# Shaping a minibinder for gamma-glutamylcyclotransferase

The target is gamma-glutamylcyclotransferase from Candidatus Nitrosopelagicus sp., possibly a single domain of the protein. Its binding site combines helical surfaces with a tyrosine-rich patch of loops and strands.

Target sequence: MNNPSKIMYFAYGSNLCIRQMDNRCPSNSKIGIGKLQGYRWIISARGYANVVKSSNDDVWGVIYEISMLDEEKLDVYEGVSTKCYLKDNLEILIDGKIENCLTYVDPVTDIGIPTSTYANVINEGLLDSKLPEQYVEKYLKPKITL

Starting minibinder, 86 residues: HPLTPEEAYRQAREEFLALLAEFADQAESRDAAVSERIRELAEEFEAAGEDNGEVVDDILGVLFEQPGSGLTQRTLQVGSLFVNKN

Predicted starting complex, target first:
């Protein structure tokens, strides 16, 4: 789906939670799920989800279509002005097609541990998103349920 | 010497509360309901302690609907330190 006034956004952390995403980006539309190839999902030392290059791994997430106003809000939430998370456009495989999607990536790549509250929001998002069970079990569950 | 992470968090928390109070004060004559809402949310933020991300999401939601200003921008920037990232 290509709408010139809309932005494709790839969420892989707490914004998998539709309740949170509806609050932050009220004009969002959930398009479906997509795959970021050649990256590995982690919890960084900052305590939040991140993606780091890893040729033998993939990251699954939710694709939202958002407005430019929603993007401005996300930039604030992600701390772009203070370089907490950085904006990128990454190639996401969606239903057999590659789309360039807005993605927020943390320059902090050291491994850490999430708070229980953050992990709970991701768990709620996993119920919403229905990402592949094998992906969730391999990468997410070891970090966010224990 | 530089602040420890814990000192920086406390300082940011104190700054955020001060900014919210200033915002509510300046908003009172323009929009009493917004002023009251911000004060209410600031109390919830203070009561929530370190686990305050949902309250902060609500605060930022109110601020996004307000007229752009240096105070609004600074309050949003400091508030973003407390929300769940990504």
């Amino acid at each position: 789906m290509n709408n010139p006034s809309k932005i494709m956004y790839f969420a892989y952390g707490s914004n998998l939670c539709i309740r949170q995403m509806d609050n932050r980006c009220p004009s969002n539309s959930k398009i479906g799920i997509g795959k970021l190839q050649g990256y590995r999902w982690i919890i960084s030392a900052r305590g939040y989800a991140n993606v780091v290059k890893s040729s033998n791994d993939d990251v699954w997430g939710v694709i939202y279509e958002i407005s430019m106003l929603d993007e401005e809000k996300l930039d604030v939430y992600e701390g772009v002005s203070t370089k907490c998370y950085l904006k990128d456009n990454l190639e996401i495989l969606i239903d057999g097609k590659i789309e360039n999607c807005l993605t927020y990536v943390d320059p902090v790549t050291d491994i850490g541990i999430p708070t229980s509250t953050y992990a709970n929001v991701i768990n709620e998002g996993l119920l919403d998103s229905k990402l592949p069970e094998q992906y969730v079990e391999k990468y997410l569950k070891p970090k966010i349920t224990l | 010497h530089p602040l420890t992470p814990e000192e920086a968090y406390r300082q940011a928390r104190e700054e955020f509360l001060a900014l919210l109070a200033e915002f509510a004060d300046q908003a009172e004559s323009r929009d009493a309901a917004v002023s009251e809402r911000i004060r209410e949310l600031a109390e919830e933020f203070e009561a929530a302690g370190e686990d305050n991300g949902e309250v902060v999401d609500d605060i930022l939601g109110v601020l996004f609907e307000q007229p752009g200003s240096g105070l609004t921008q600074r309050t949003l920037q400091v508030g973003s330190l407390f929300v769940n990232k990504n």

The binder's third and fourth helices lie against the target around Arg24, Val76 and Tyr77, while its C-terminal tail reaches target Tyr12, Tyr48 and Glu78. All structures and binding outcomes here come from computation, not measurement. Each round mutates the baseline, the best binder so far.

## Round 1: G61L/F64L/L76A

Problem: On the binder's helices, Gly61 grazes target Tyr77, Phe64 covers target Lys73, Val76 and Tyr77, and Leu76 meets target Val76. What does G61L/F64L/L76A do?

Solution: The variant is a poorer predicted binder. Leu61 reaches all three target residues, but Leu64 keeps only Val76 and Ala76 loses contact. The new leucine apparently cannot offset trimming elsewhere.

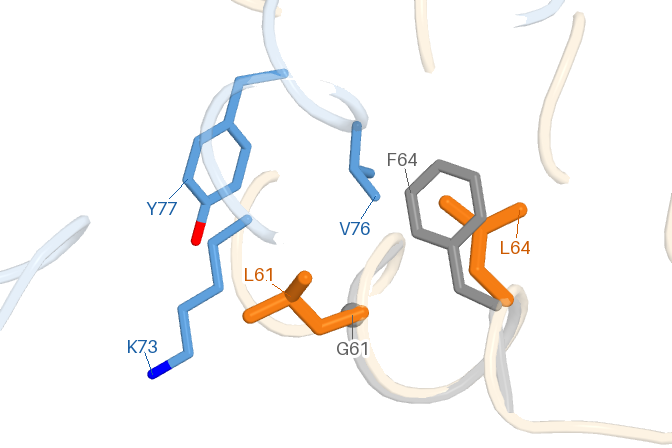
F64L and G61L by target Lys73, Val76 and Tyr77, with the old binder overlaid on the new pose (old side chains gray, new orange, target blue). Here and below, any dashes link polar atoms that lie close in one sampled model; the description keeps to bonds found in a majority of the models.

## Round 2: D51E/F64L/K85E

Problem: Binder Asp51 hydrogen-bonds to target Thr117, and the tail's Lys85 lies against target Tyr48, Tyr77 and Glu78. How does D51E/F64L/K85E fare?

Solution: It is predicted to bind far more weakly. Glu51 keeps its bond, but Leu64 loses target Tyr77, and Glu85 loses both Tyr77 and Glu78. Repulsion between Glu85 and target Glu78 may contribute.

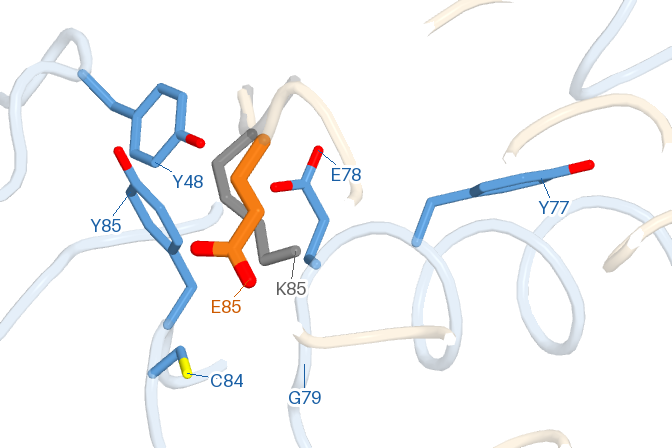
K85E among target Tyr48, Tyr77, Glu78 and Tyr85.

## Round 3: D51N/S80Y/N84W

Problem: Binder Ser80 touches target Val76, and Asn84 rests on target Tyr118. What if D51N/S80Y/N84W enlarges both and neutralizes Asp51?

Solution: The result is a much poorer predicted binder. Tyr80 adds target Gly79 and Thr82, and Trp84 adds Thr117 and Val121, yet the last two binder residues lose some packing. Bulk may shift the tail.

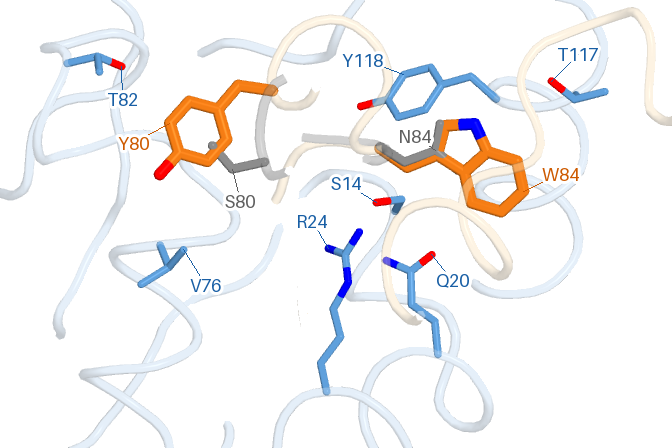
N84W and S80Y near target Val76, Thr82, Thr117 and Tyr118.

## Round 4: D51Q/E54Y/F64H

Problem: Binder Glu54 forms a salt bridge with target Arg19. What follows when D51Q/E54Y/F64H replaces it along with Asp51 and Phe64?

Solution: This design is predicted to bind more weakly. Tyr54 trades the bridge for contact with target Gln20, Gln51 only brushes Thr117, and His64 misses Tyr77. Any of these losses could matter.

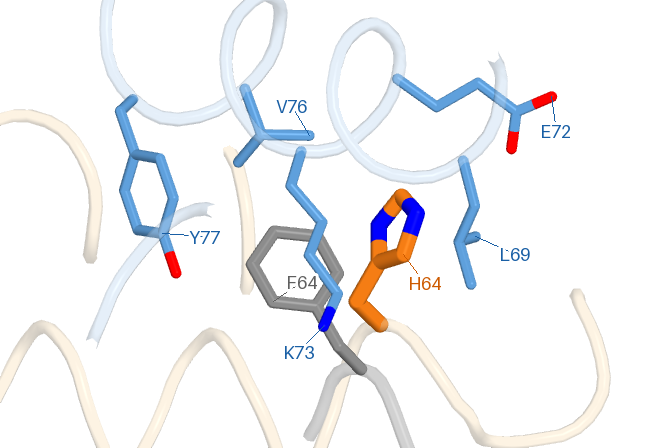
F64H beside target Lys73, Val76 and Tyr77.

## Round 5: F64W/S80D/K85N/N86R

Problem: The binder's last residue, Asn86, hydrogen-bonds to target Tyr12 and pairs backbones with target Gly13 and Ser14. What comes of changing it in F64W/S80D/K85N/N86R?

Solution: A far poorer predicted binder emerges. It cannot be placed reliably on the target, so its contacts are unknown. Arginine may be too long for the space asparagine occupies.

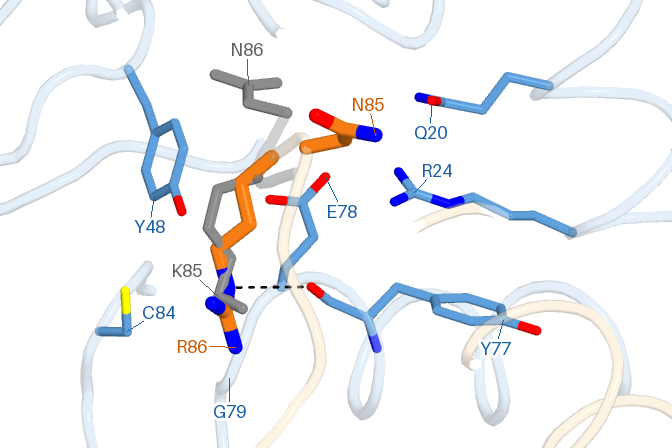
N86R and K85N with target Arg24, Tyr48, Tyr77 and Glu78.

## Round 6: D51N/L76Y/K85R/N86K

Problem: D51N/L76Y/K85R/N86K alters the residues facing target Thr117 and Val76, and puts two basic side chains where the tail meets target Glu78. What happens?

Solution: The variant is predicted to bind much more weakly, and its placement is uncertain. Positive charge alone seems insufficient for the tail, though no mutation is isolated.

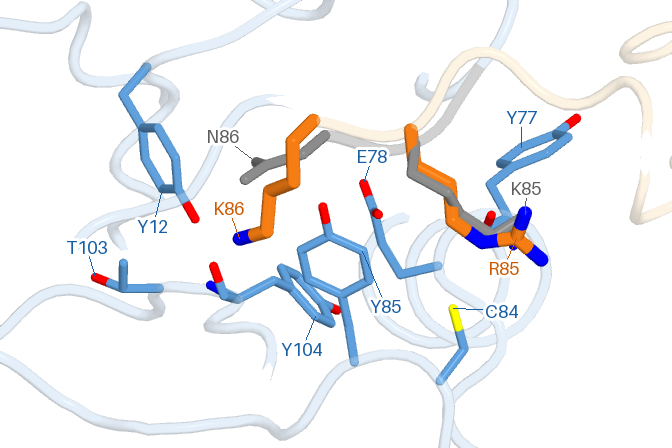
N86K and K85R with target Tyr12, Glu78 and Tyr85.

## Round 7: F64E/N84F/N86S

Problem: Binder Phe64, Asn84 and Asn86 touch target Tyr77, Tyr118 and Tyr12, respectively. What is the effect of F64E/N84F/N86S?

Solution: It makes a much poorer predicted binder. Ser86 still bonds to target Tyr12 and Phe84 spreads onto Thr117 and Val121, but Glu64 retains only Lys73. A carboxylate probably covers target Val76 and Tyr77 poorly, and the tail changes may add to the cost.

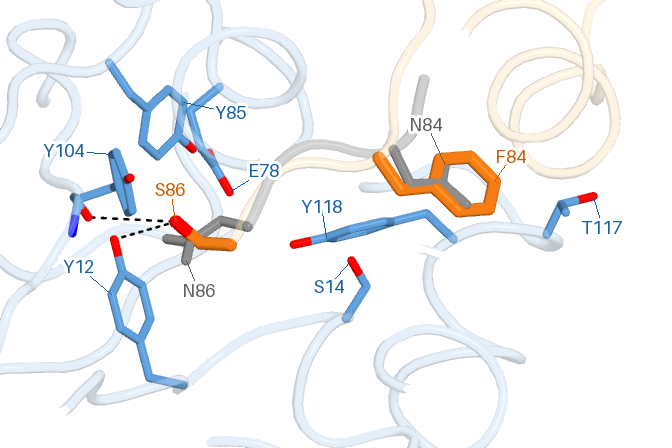
N86S and N84F near target Tyr12, Ser14, Thr117 and Tyr118.

## Round 8: L76F/V83T/N84D

Problem: Binder Leu76 contacts target Val76, Val83 leans on target Tyr77, and the Asn84 backbone bonds to target Arg24. How does L76F/V83T/N84D compare?

Solution: It is a better predicted binder and becomes the baseline. Thr83 keeps valine's branched shape and adds a hydrogen bond to the target Tyr77 backbone. The backbones of Asp84 and Lys85 gain bonds to target Ser14, while Phe76 stays on Val76. A better anchored tail is plausible, but no single mutation can be credited.

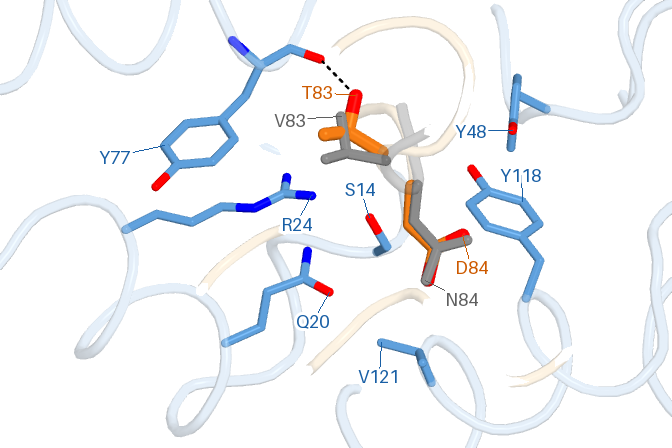
N84D and V83T among target Ser14, Arg24, Tyr77 and Tyr118.

## Round 9: D58T/L60K/N86F

Problem: Binder Asp58 bonds to target Asn23, Leu60 touches target Tyr77, and Asn86 now bonds to target Tyr9 and nearby backbone. What does D58T/L60K/N86F bring?

Solution: The design is predicted to bind far more weakly, with no dependable model of the complex. Phenylalanine cannot supply asparagine's side-chain hydrogen bonds, which may unseat the tail.

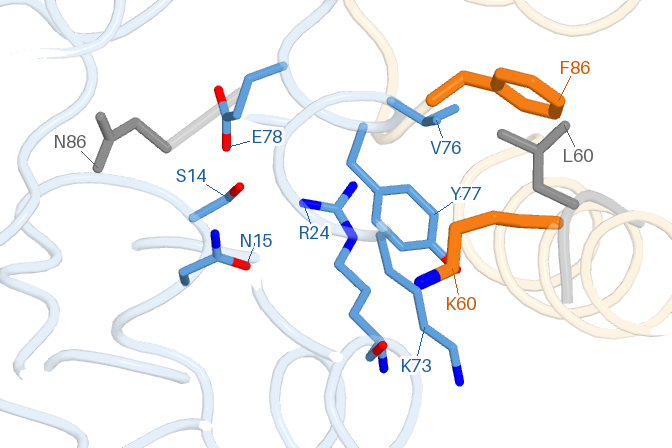
N86F and L60K overlaid on the earlier design's pose, near target Ser14, Tyr77 and Glu78.

## Round 10: D57E/L60Y/F76I/S80E

Problem: Binder Asp57 pairs with target Arg24, while Leu60, Phe76 and Ser80 border target Val76 and Tyr77. Where does D57E/L60Y/F76I/S80E lead?

Solution: It yields a poorer predicted binder. Glu57 keeps the salt bridge and Glu80 bonds to target Ser81, but Ile76 hardly reaches Val76, and links to target Arg19 and Asn23 disappear. The longer side chains may nudge the third helix.

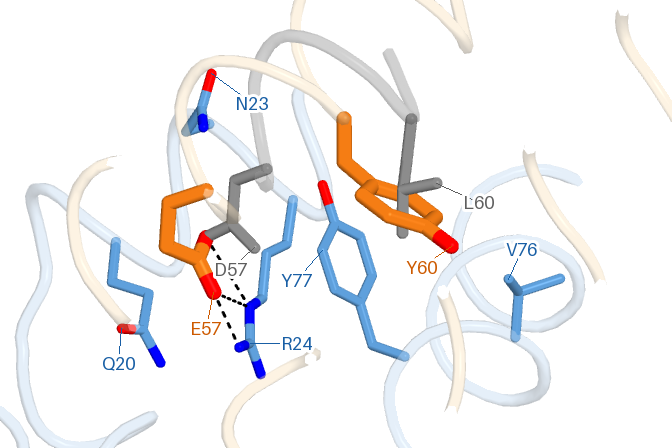
D57E and L60Y beside target Gln20, Arg24 and Tyr77.

## Round 11: E36R/G53A/L60F/G61R

Problem: Binder Glu36 and Gly53 make no lasting contact, Leu60 rests on target Tyr77, and Gly61 skims it. What about E36R/G53A/L60F/G61R?

Solution: This variant is predicted to bind more tightly and is carried forward as the baseline. Phe60 spans target Val76 and Tyr77, and Arg61 meets target Asn23, which loses its bond to binder Asp58. Broader packing may help, as may alanine's preference for helices.

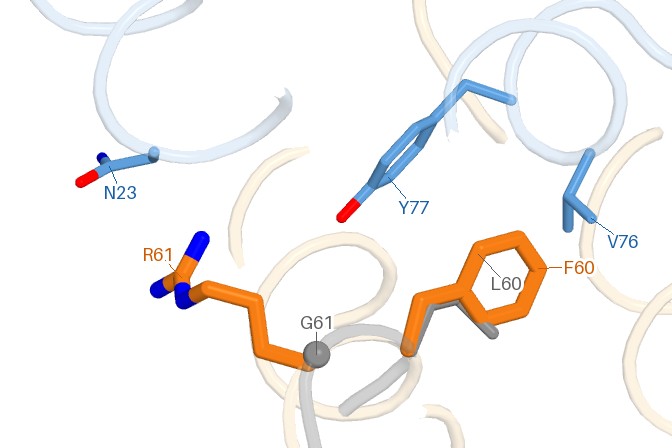
L60F and G61R against target Asn23, Val76 and Tyr77.

## Round 12: R61Q/F76L/L81I/K85M

Problem: Binder Arg61 touches target Asn23, Phe76 meets Val76, Leu81 grazes Tyr48, and Lys85 lies along Glu78. How does R61Q/F76L/L81I/K85M perform?

Solution: It is a far poorer predicted binder. Gln61 gains hydrogen bonds, and Leu76 and Ile81 keep similar contacts. Met85 packs much like lysine but loses the backbone bonds to target Ser14. Its lack of charge beside target Glu78 may also matter.

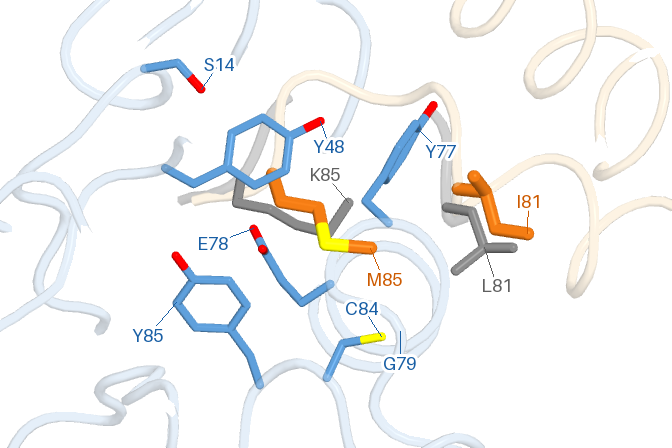
K85M and L81I near target Ser14, Tyr48 and Glu78.

## Round 13: Q77I/S80R/D84Y

Problem: Binder Gln77 contacts target Thr82, Ser80 brushes it, and Asp84 sits on target Tyr118. What results from Q77I/S80R/D84Y?

Solution: The design is predicted to bind much more weakly. Arg80 bonds to target Thr82 and Tyr84 to Thr117, but Ile77 loses contact and Lys85 loses its backbone pairing with target Ser14. A ring at position 84 may displace the tail.

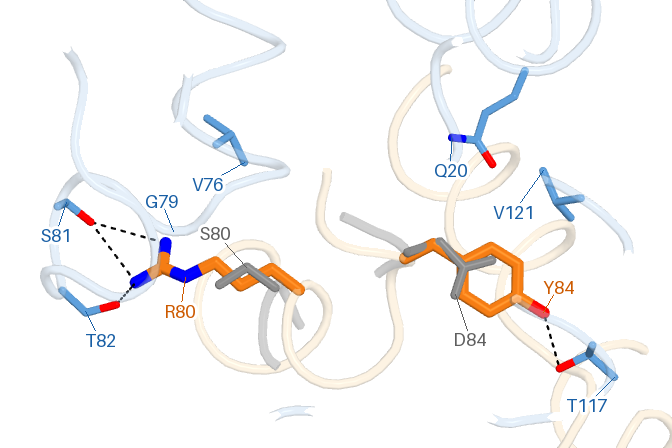
D84Y and S80R by target Gly79, Thr82, Thr117 and Val121.

## Round 14: D57N/F60Y/T83V/D84N

Problem: Binder Asp57 and Asp84 engage target Arg24, while Phe60 and Thr83 contact target Tyr77. What does D57N/F60Y/T83V/D84N change?

Solution: A much poorer predicted binder results. Tyr60 packs as before, but Asn57 reduces the salt bridge to a hydrogen bond, and Val83 loses the bond to the target Tyr77 backbone. Removing negative charge near target Arg24 probably contributes.

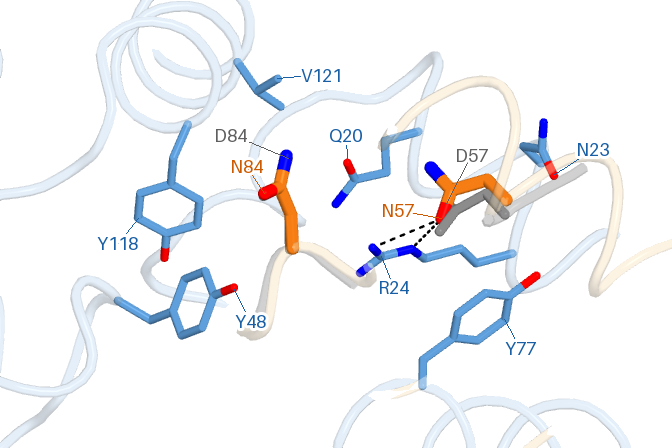
D84N and D57N around target Arg24, Tyr77 and Tyr118.

## Round 15: D51S/D57Y/Q77L/D84Y

Problem: Binder Asp51, Asp57, Gln77 and Asp84 meet target Thr117, Arg24, Thr82 and Tyr118, respectively. How does D51S/D57Y/Q77L/D84Y turn out?

Solution: It is predicted to bind far more weakly. Both tyrosines add contacts, yet the salt bridge to target Arg24 goes, as do tail backbone bonds to target Tyr48 and Ser14. Extra packing seems a poor exchange for these.

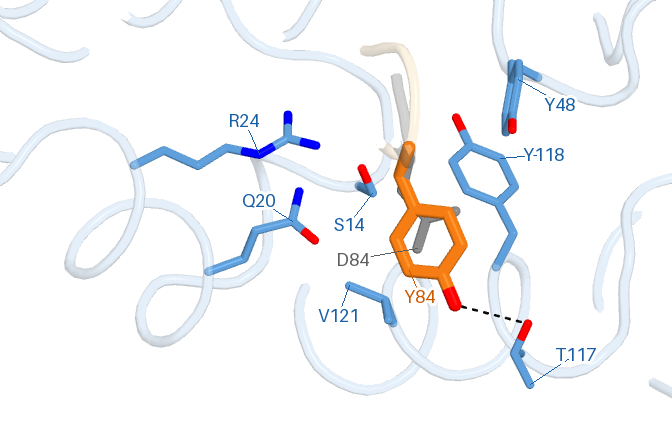
D84Y near target Arg24, Thr117, Tyr118 and Val121.

## Round 16: F60H/S80N/D84F/K85F

Problem: Binder Phe60 and Ser80 flank target Val76, while Asp84 and Lys85 both reach target Tyr118. What follows from F60H/S80N/D84F/K85F?

Solution: The variant is a far poorer predicted binder, with no trustworthy placement. Adjacent phenylalanines may crowd the tail's site while removing useful charges.

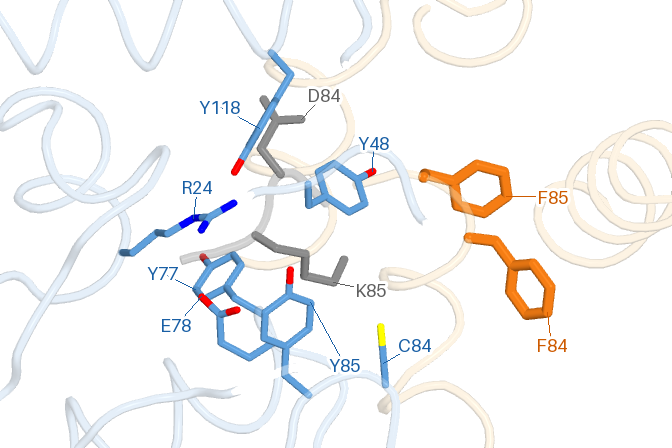
K85F and D84F overlaid on the earlier design's pose, by target Arg24, Glu78 and Tyr118.

## Round 17: S29G/G68R/S69N/G70P

Problem: Binder Ser29 sits in the first helix, and Gly68, Ser69 and Gly70 lead into the fourth. None consistently touches the target. What does S29G/G68R/S69N/G70P do?

Solution: The design is predicted to bind much more weakly. The new residues also stay off the target, so contacts explain little. Replacing flexible glycines might strain the turn between helices.

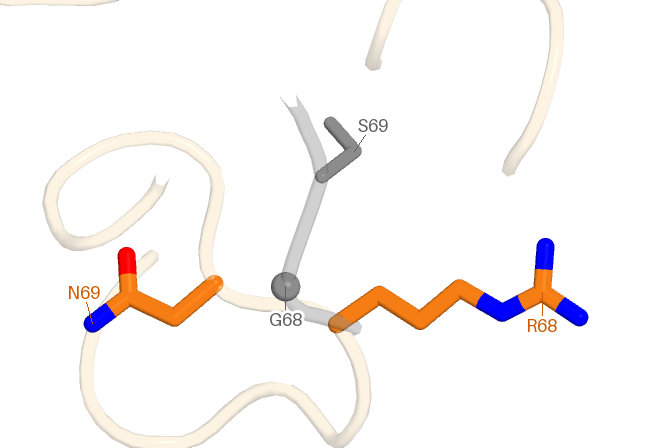
G68R and S69N, with no target residue close enough to draw.

## What this target wants

The best design comes from round 11 and carries L76F/V83T/N84D plus E36R/G53A/L60F/G61R. It is a far better predicted binder than the start, with a confidently modelled interface.

Final sequence: HPLTPEEAYRQAREEFLALLAEFADQAESRDAAVSRRIRELAEEFEAAGEDNAEVVDDIFRVLFEQPGSGLTQRTFQVGSLFTDKN

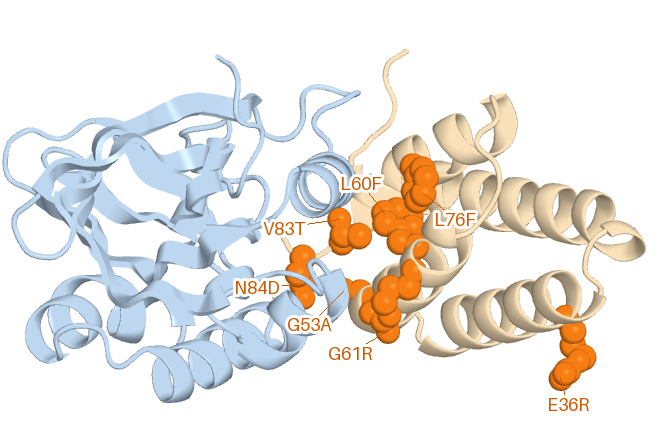
The final complex, with the target pale blue, the binder pale orange and side chains that differ from the start as orange spheres.

Because mutations come in groups, preferences at single positions are inferences. In the binder's tail, the predictions favor Thr83 bonding to the target Tyr77 backbone, compact Asp84 near target Arg24, long, positive Lys85 beside target Glu78, and small, polar Asn86 against target Tyr12.

On the binder's helices, they favor acidic Glu54 and Asp57 opposite target Arg19 and Arg24, and phenylalanines at 60, 64 and 76 around target Val76 and Tyr77. They disfavor aromatic rings at binder position 84, replacing Lys85 or Asn86, giving up the salt bridges, and possibly remodelling the glycine-rich turn.